The target is the osmotically inducible protein OsmC. The site has two parts: a largely hydrophobic N-terminal helix, and a group of helices and loops where charged side chains surround leucines and aromatics. All structures and outcomes here are computed predictions, and none is a laboratory measurement.

Target sequence: MNRALAAVLWVLFSRGMLHGASPSRHFMEGSVTYSGQGLVIEGETSTGRSLVFDGDGEASISPVQSVLLAHGACSLIDVVDGLRRWDIESADVSLKGDRSEAHPRVFTSVSLSYTVVTNAPEDLVRRLVESSHDKYCSVGAMITGAGAELSWTLDVQQSS

Starting minibinder, 72 residues: NSMTKRELLEFMDRKARGNPKLARYVERFFRALENGDLEGALDVAYAMLDNPATDEAKDIGIDALFYFGKRW

The predicted pose of the binder on its target:
């Protein structure tokens, strides 16, 4: 092992920044509660954050709509975080999801159209989008793992 | 292509051995991490993206950003 590598591993291990042989916990908790009205369901996380869902999509987004938006949000977060050294004038994702006609009505395809106005190099933005979809976007991985086809486009515009 | 943080660092070390330009970046990256200088390590990751030696070097830079830069 390279001396530099060994030193880094030791420092990171001693700071608790590496996974050891000991068991570790990687879980999230939350609850959902029927509101008593229509199909409105109230959700909250163990950290005290909340969302409202509506099975009819009237008072709030439906559960399936929330998955579509969560996919876009998850991927856009990866792009925005990777661009933190640059200025982002705007960053938007338009989403379209096609769903099975048979139950369960899962997504059969999802398309994402990115528009990013930034002074960052286009190649960097493109690599971030690619890596998010290929490796890091957990919501996207769940959607494709269920059989959906994923496609995306990227338009990077130079900010002034 | 799931890797742990340790496996990523080991991969970077292996790829650097065959590429002197990449080796300079990886050495700077490791030194920054060893000193607790996370921002300095990220500066090196961005530099690897600007001047990649190979497609694998570009991927290494991106992976470093995701593993060491993400705040959430």

Binder helices 1 and 2 lie against target L5, V8 and L9. Helix 3 meets the loop around target R85, and helix 4 runs across target D78, R127, L128, K135 and Y136. Each mutant is built on the running best, initially the starting design.

## Mutant 1: E34D

Binder E34, on helix 2, rests against target A7. The thing to know about E34D is that it weakens the predicted interaction. No reliable binding pose emerges, so contacts cannot explain why one methylene should matter. E34 stays.

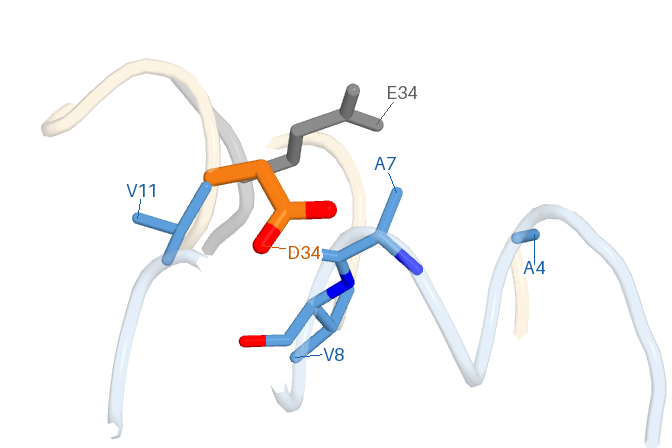
E34D overlaid on the earlier pose near target A7 and V8, with the old side chain gray, the new one orange and target residues blue. Only one of the repeated predictions is pictured each time, with dashes for its possible hydrogen bonds; the description keeps to bonds found in a majority of the models.

## Mutant 2: F66Y

Binder F66, on helix 4, sits among target D78, L128, S131 and Y136. The binder with F66Y is predicted to be comparable to the running best. Tyrosine hydrogen-bonds to D78 and keeps Y136 but gives up L128 and S131, so a polar gain may offset lost packing. F66 stays.

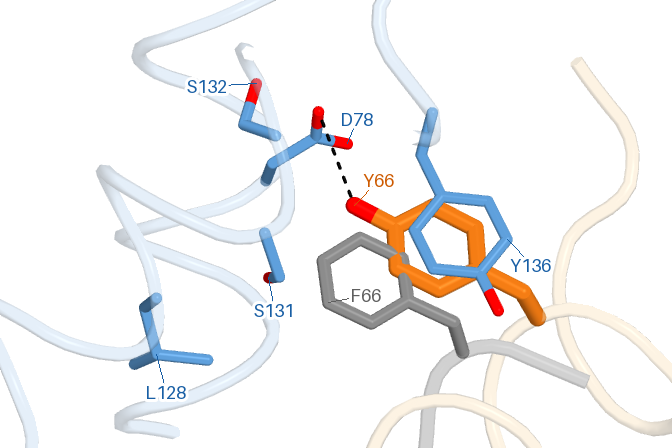
F66Y among target D78, L128, S131 and Y136.

## Mutant 3: L9W

Binder L9, on helix 1, touches the target's own L9. For L9W, the predicted outcome is a loss of affinity. The mutant has no well-defined pose, perhaps because an indole is too bulky for this leucine-to-leucine contact. Leucine is retained.

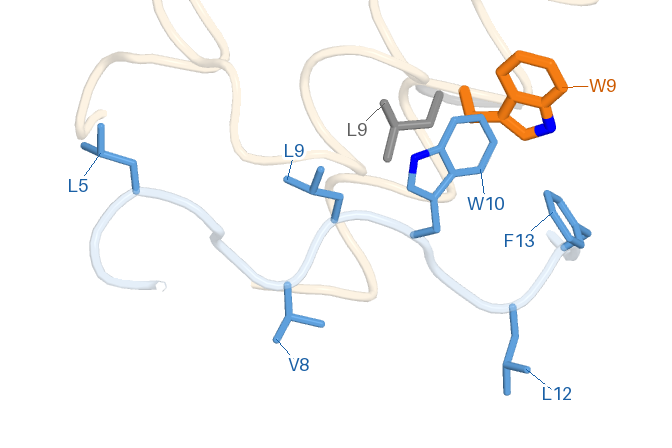
Binder L9W beside target L5, V8, L9 and L12.

## Mutant 4: D63T and F66L

On helix 4, binder D63 forms a salt bridge with target K135 and a hydrogen bond to Y136, which binder F66 also touches. Compared with the running best, the D63T and F66L mutant is predicted to bind worse and is dropped. It cannot be placed reliably, and either the lost charge or the lost ring could be responsible.

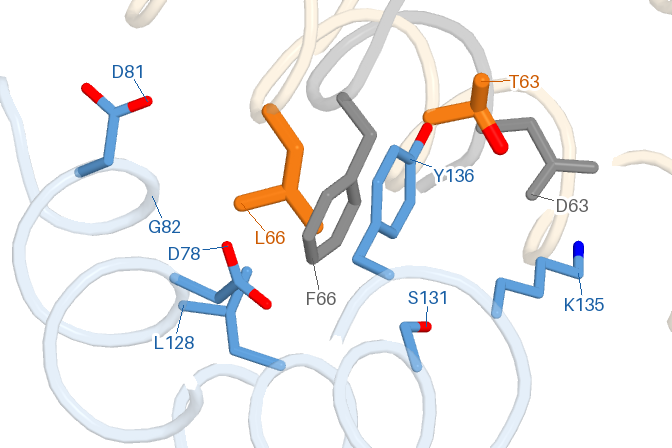
D63T and F66L near target D78, L128, K135 and Y136.

## Mutant 5: R6E and F66L

Binder R6, on helix 1, leans on target L9, while F66 lies by target L128 and Y136. With R6E and F66L, the modelled interaction is undermined, and neither is kept. Again the pose is uncertain. F66L is shared with the previous mutant, which makes it a suspect without isolating it.

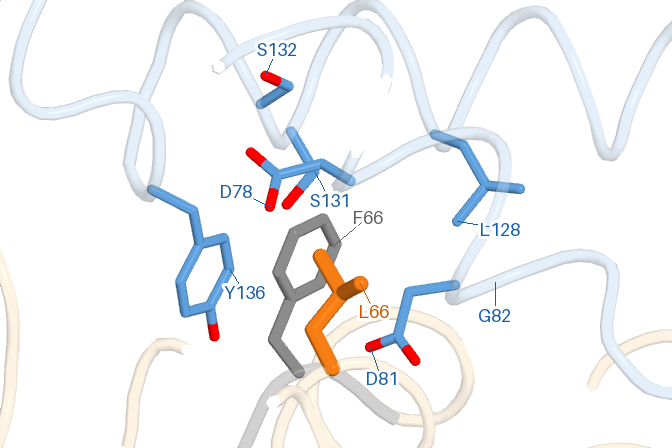
F66L among target D78, L128, S131 and Y136.

## Mutant 6: F66I

Here the binder's ring against target D78, L128, S131 and Y136 is replaced alone. Predicted binding with F66I worsens, and no dependable pose appears. Since tyrosine is tolerated, the pocket probably prefers a flat aromatic ring to a branched aliphatic chain. The start remains the running best.

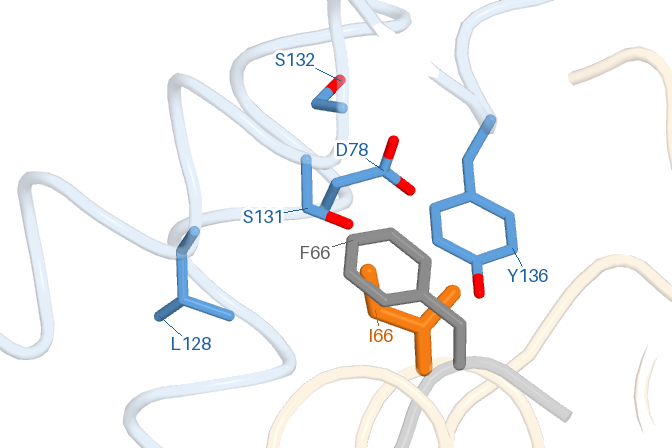
F66I with target D78, L128, S131 and Y136.

## Mutant 7: A47D and L49M

On helix 3, binder A47 has no consistent target contact, and L49 only grazes target L124. The thing to know about A47D with L49M is that the pair greatly strengthens the predicted interaction, becoming the running best.

D47 forms a salt bridge with target R85, and M49 lies against target G82 and L124. Nearby, binder Y46 moves its hydrogen bond from the backbone of target G82 to that of D81, and binder D50 gains one to target W86. Charge pairing and methionine's flexible reach could both help, though their shares cannot be separated.

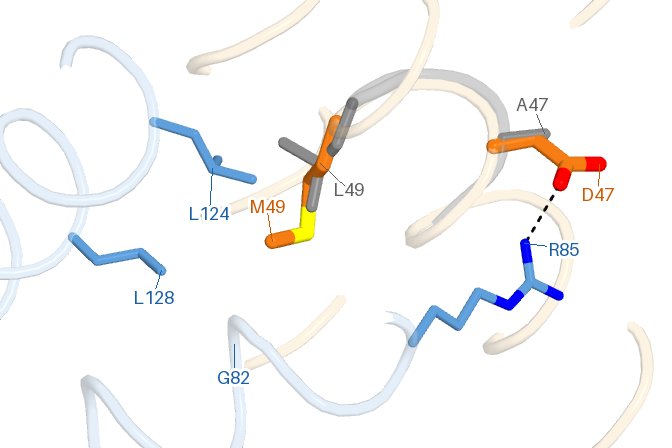
A47D and L49M near target G82, R85 and L124, with the old binder overlaid on the new pose.

## Mutant 8: R6E and E34A

Binder R6 and E34 touch L9 and A7, respectively, on the target's N-terminal helix. The binder with R6E and E34A is predicted to roughly match the running best, which stays. E6 still touches target L9, and A34 meets A7 and V8. Neither original charge appears essential, which adds to the suspicion of F66L in mutant 5.

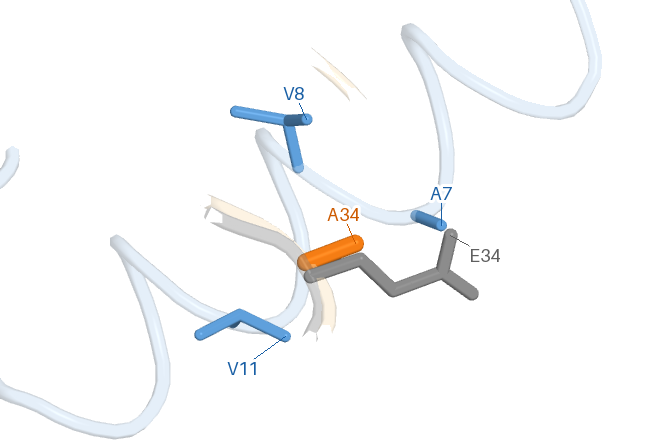
E34A beside target A7, V8 and V11.

## Mutant 9: R17L and D63L

Binder R17, on helix 1, hydrogen-bonds to target N2, and D63 engages target K135 and Y136. For R17L with D63L, the prediction is a large loss of affinity. L17 has no lasting contact, and L63 merely rests on K135. Removing polar partners at both sites probably explains the loss, and both replacements are dropped.

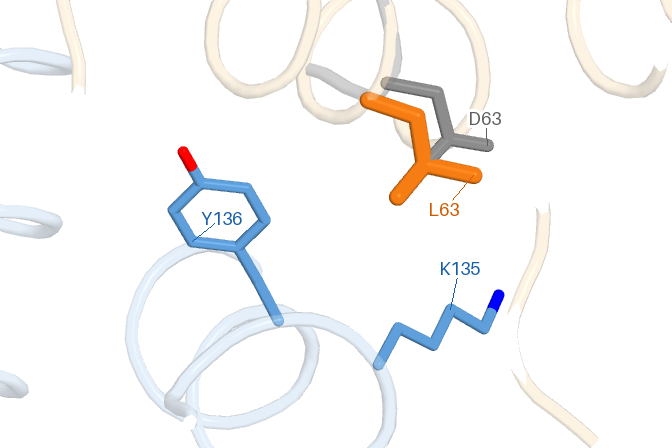
D63L beside target K135 and Y136.

## Mutant 10: K58E and K70Q

Binder K58, on helix 4, pairs with target D123 and touches L124 and R127. Binder K70, in the terminal loop, pairs with target D78 and hydrogen-bonds to the Y136 backbone. Against the running best, the K58E and K70Q mutant is computed to bind worse and is set aside.

E58 finds a salt bridge with R127, but Q70 loses both of lysine's partners. Binder R71 takes over D78, while W72 loses target D78 and D81. The disturbed tail may outweigh the new pairing.

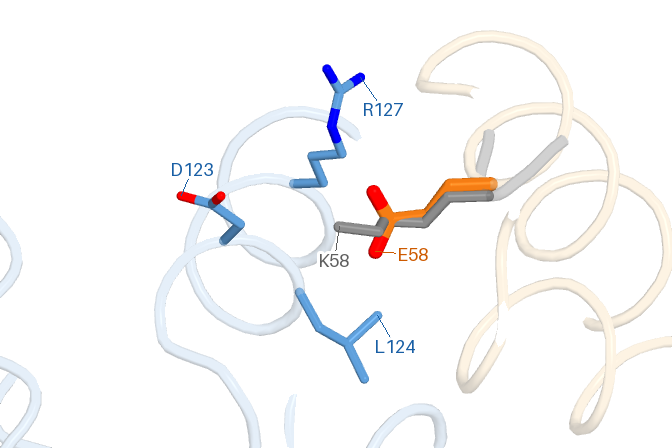
K58E near target D123, L124 and R127.

## Mutant 11: K58I

Binder K58, which pairs with target D123 while lying against L124 and R127, now changes alone. Due to K58I, the predicted interaction is reinforced, and this becomes the running best. I58 keeps only the R127 contact. A neutral side chain may suit that arginine's flank better than another positive charge, even at the cost of a salt bridge.

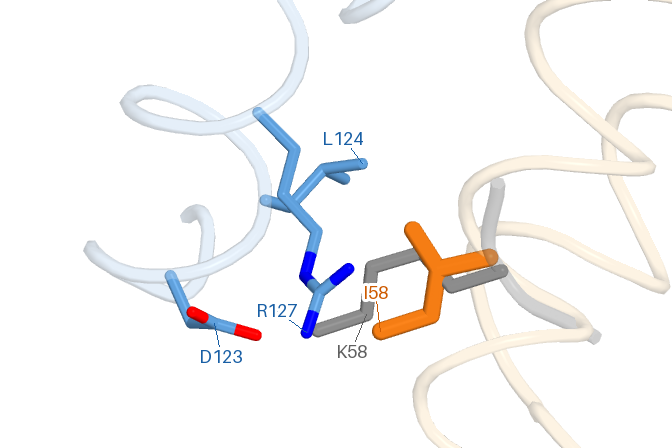
K58I near target D123, L124 and R127.

## Mutant 12: R6S and D63L

Binder R6 now touches target L9 and L18, while D63 holds target K135 and Y136. Predicted binding with R6S and D63L worsens sharply, so neither is kept. S6 scarcely reaches the leucines, and L63 touches Y136 without either polar bond. A second large loss involving D63L points toward the missing aspartate, although serine's poorer packing may contribute.

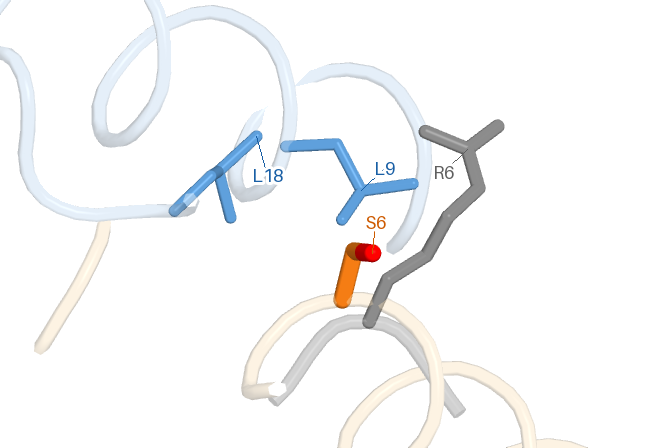
R6S beside target L9 and L18.

## Mutant 13: D55S and I62V

On helix 4, binder D55 pairs with target R127 near the like-charged D123, and I62 covers target R127 and L128. The thing to know about D55S with I62V is that it weakens the modelled interaction. S55 hydrogen-bonds to R127, and V62 reaches only L128. Both plausibly loosen the hold on that arginine, and neither is carried forward.

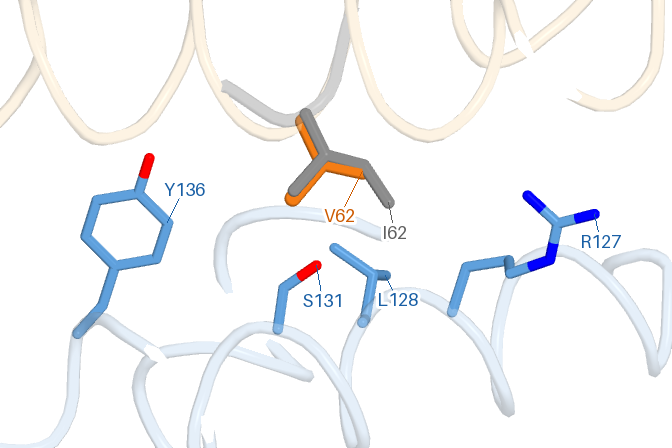
I62V near target R127, L128, S131 and Y136.

## Mutant 14: G36D and Y67I

Binder G36, in the loop after helix 2, just brushes target R15, and Y67 on helix 4 lies against target Y136. The binder with G36D and Y67I is predicted to be stronger and becomes the running best.

D36 forms a salt bridge with R15, which also gains hydrogen bonds to the backbones of binder L33 and E34. I67 keeps the Y136 contact. The network around R15 is the likelier cause, but neither replacement is tested alone.

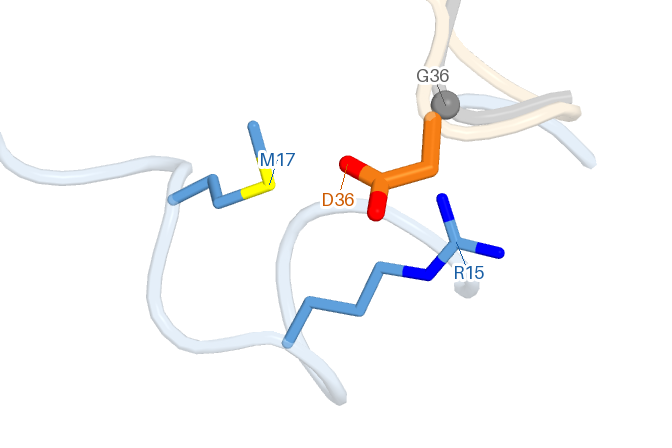
G36D beside target R15 and M17.

## Mutant 15: D55W and D63I

Binder D55 and D63 tie helix 4 to target R127 and K135, respectively. Set against the running best, the D55W and D63I mutant is predicted to bind far worse and is discarded. There is no trustworthy pose to inspect, but removing two acids that face basic residues is a plausible cause.

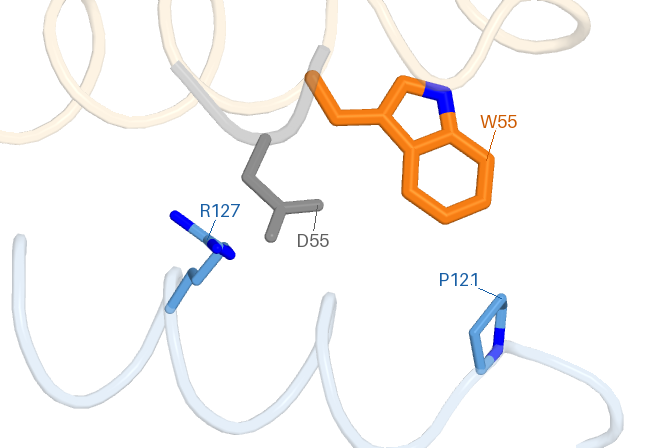
D55W overlaid on the earlier pose near target P121 and R127.

## Mutant 16: M49E and D50W

On helix 3, binder M49 touches target G82 and L124, and D50 hydrogen-bonds to target W86. With M49E and D50W, the predicted interaction is undermined, so both are dropped. E49 keeps the same neighbours, while W50 lies against target W86 and P121 without the hydrogen bond. The cost may come from that lost bond or from placing a carboxylate on a nonpolar patch.

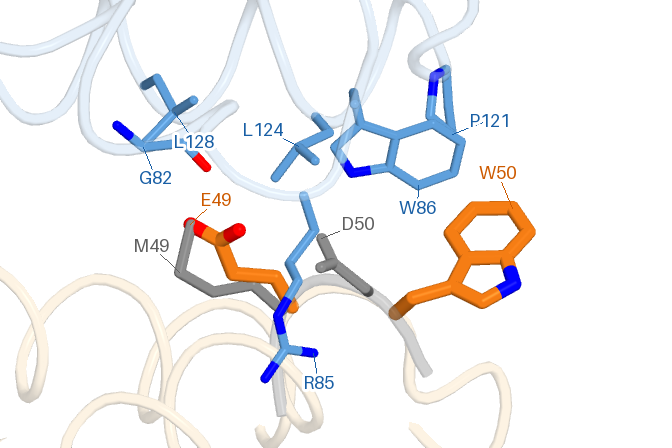
M49E and D50W near target G82, W86, P121 and L124.

## Mutant 17: E34R and D63I

Binder E34 hydrogen-bonds through its backbone to target R15, and D63 engages target K135 and Y136. Predicted binding with E34R and D63I worsens, and neither is kept. R34 only skims the target's N-terminal helix, I63 hardly reaches Y136, and the backbone bonds from binder positions 33 and 34 to R15 disappear. Repulsion between the arginines may add to the loss of the aspartate.

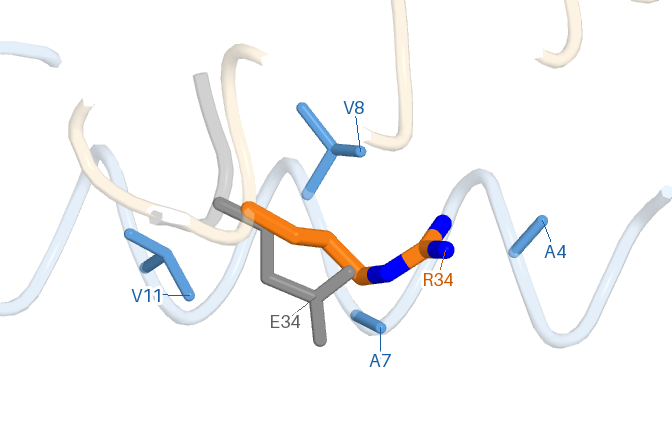
E34R near target A4, A7, V8 and V11.

## The overall best

Mutant 14 is the overall best, carrying G36D, A47D, L49M, K58I and Y67I. It is predicted to bind far better than the start, with a confidently modelled interface.

Final sequence: NSMTKRELLEFMDRKARGNPKLARYVERFFRALENDDLEGALDVAYDMMDNPATDEAIDIGIDALFIFGKRW

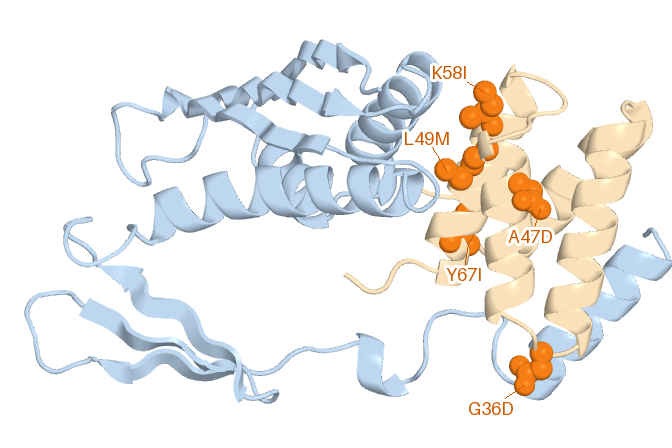
The whole final complex, with the target pale blue, the binder pale orange and side chains that differ from the start as orange spheres.

## What this target wants

The predictions favor binder acids facing the target's basic residues: D36 at R15, D43 and D47 at R85, D55 and D59 at R127, and D63 at K135. Every mutant lacking binder D63 fares worse, although it is never replaced alone. Binder K70 supplies the opposite pairing with target D78, and binder Y46 and D50 add hydrogen bonds to target D81 and W86.

For packing, the predictions favor an aromatic ring at binder position 66, leucine over tryptophan at 9, and isoleucine over lysine at 58. Support for binder M49 and I62, like that for the acids tested, comes only from paired replacements. Binder position 6 appears to tolerate a charge reversal, and 67 does not seem to need a ring.

They argue against an aliphatic residue at binder position 66, aspartate at 34, and combinations that strip the charge from D55, D63 or K70 or put an acid on the nonpolar patch under M49.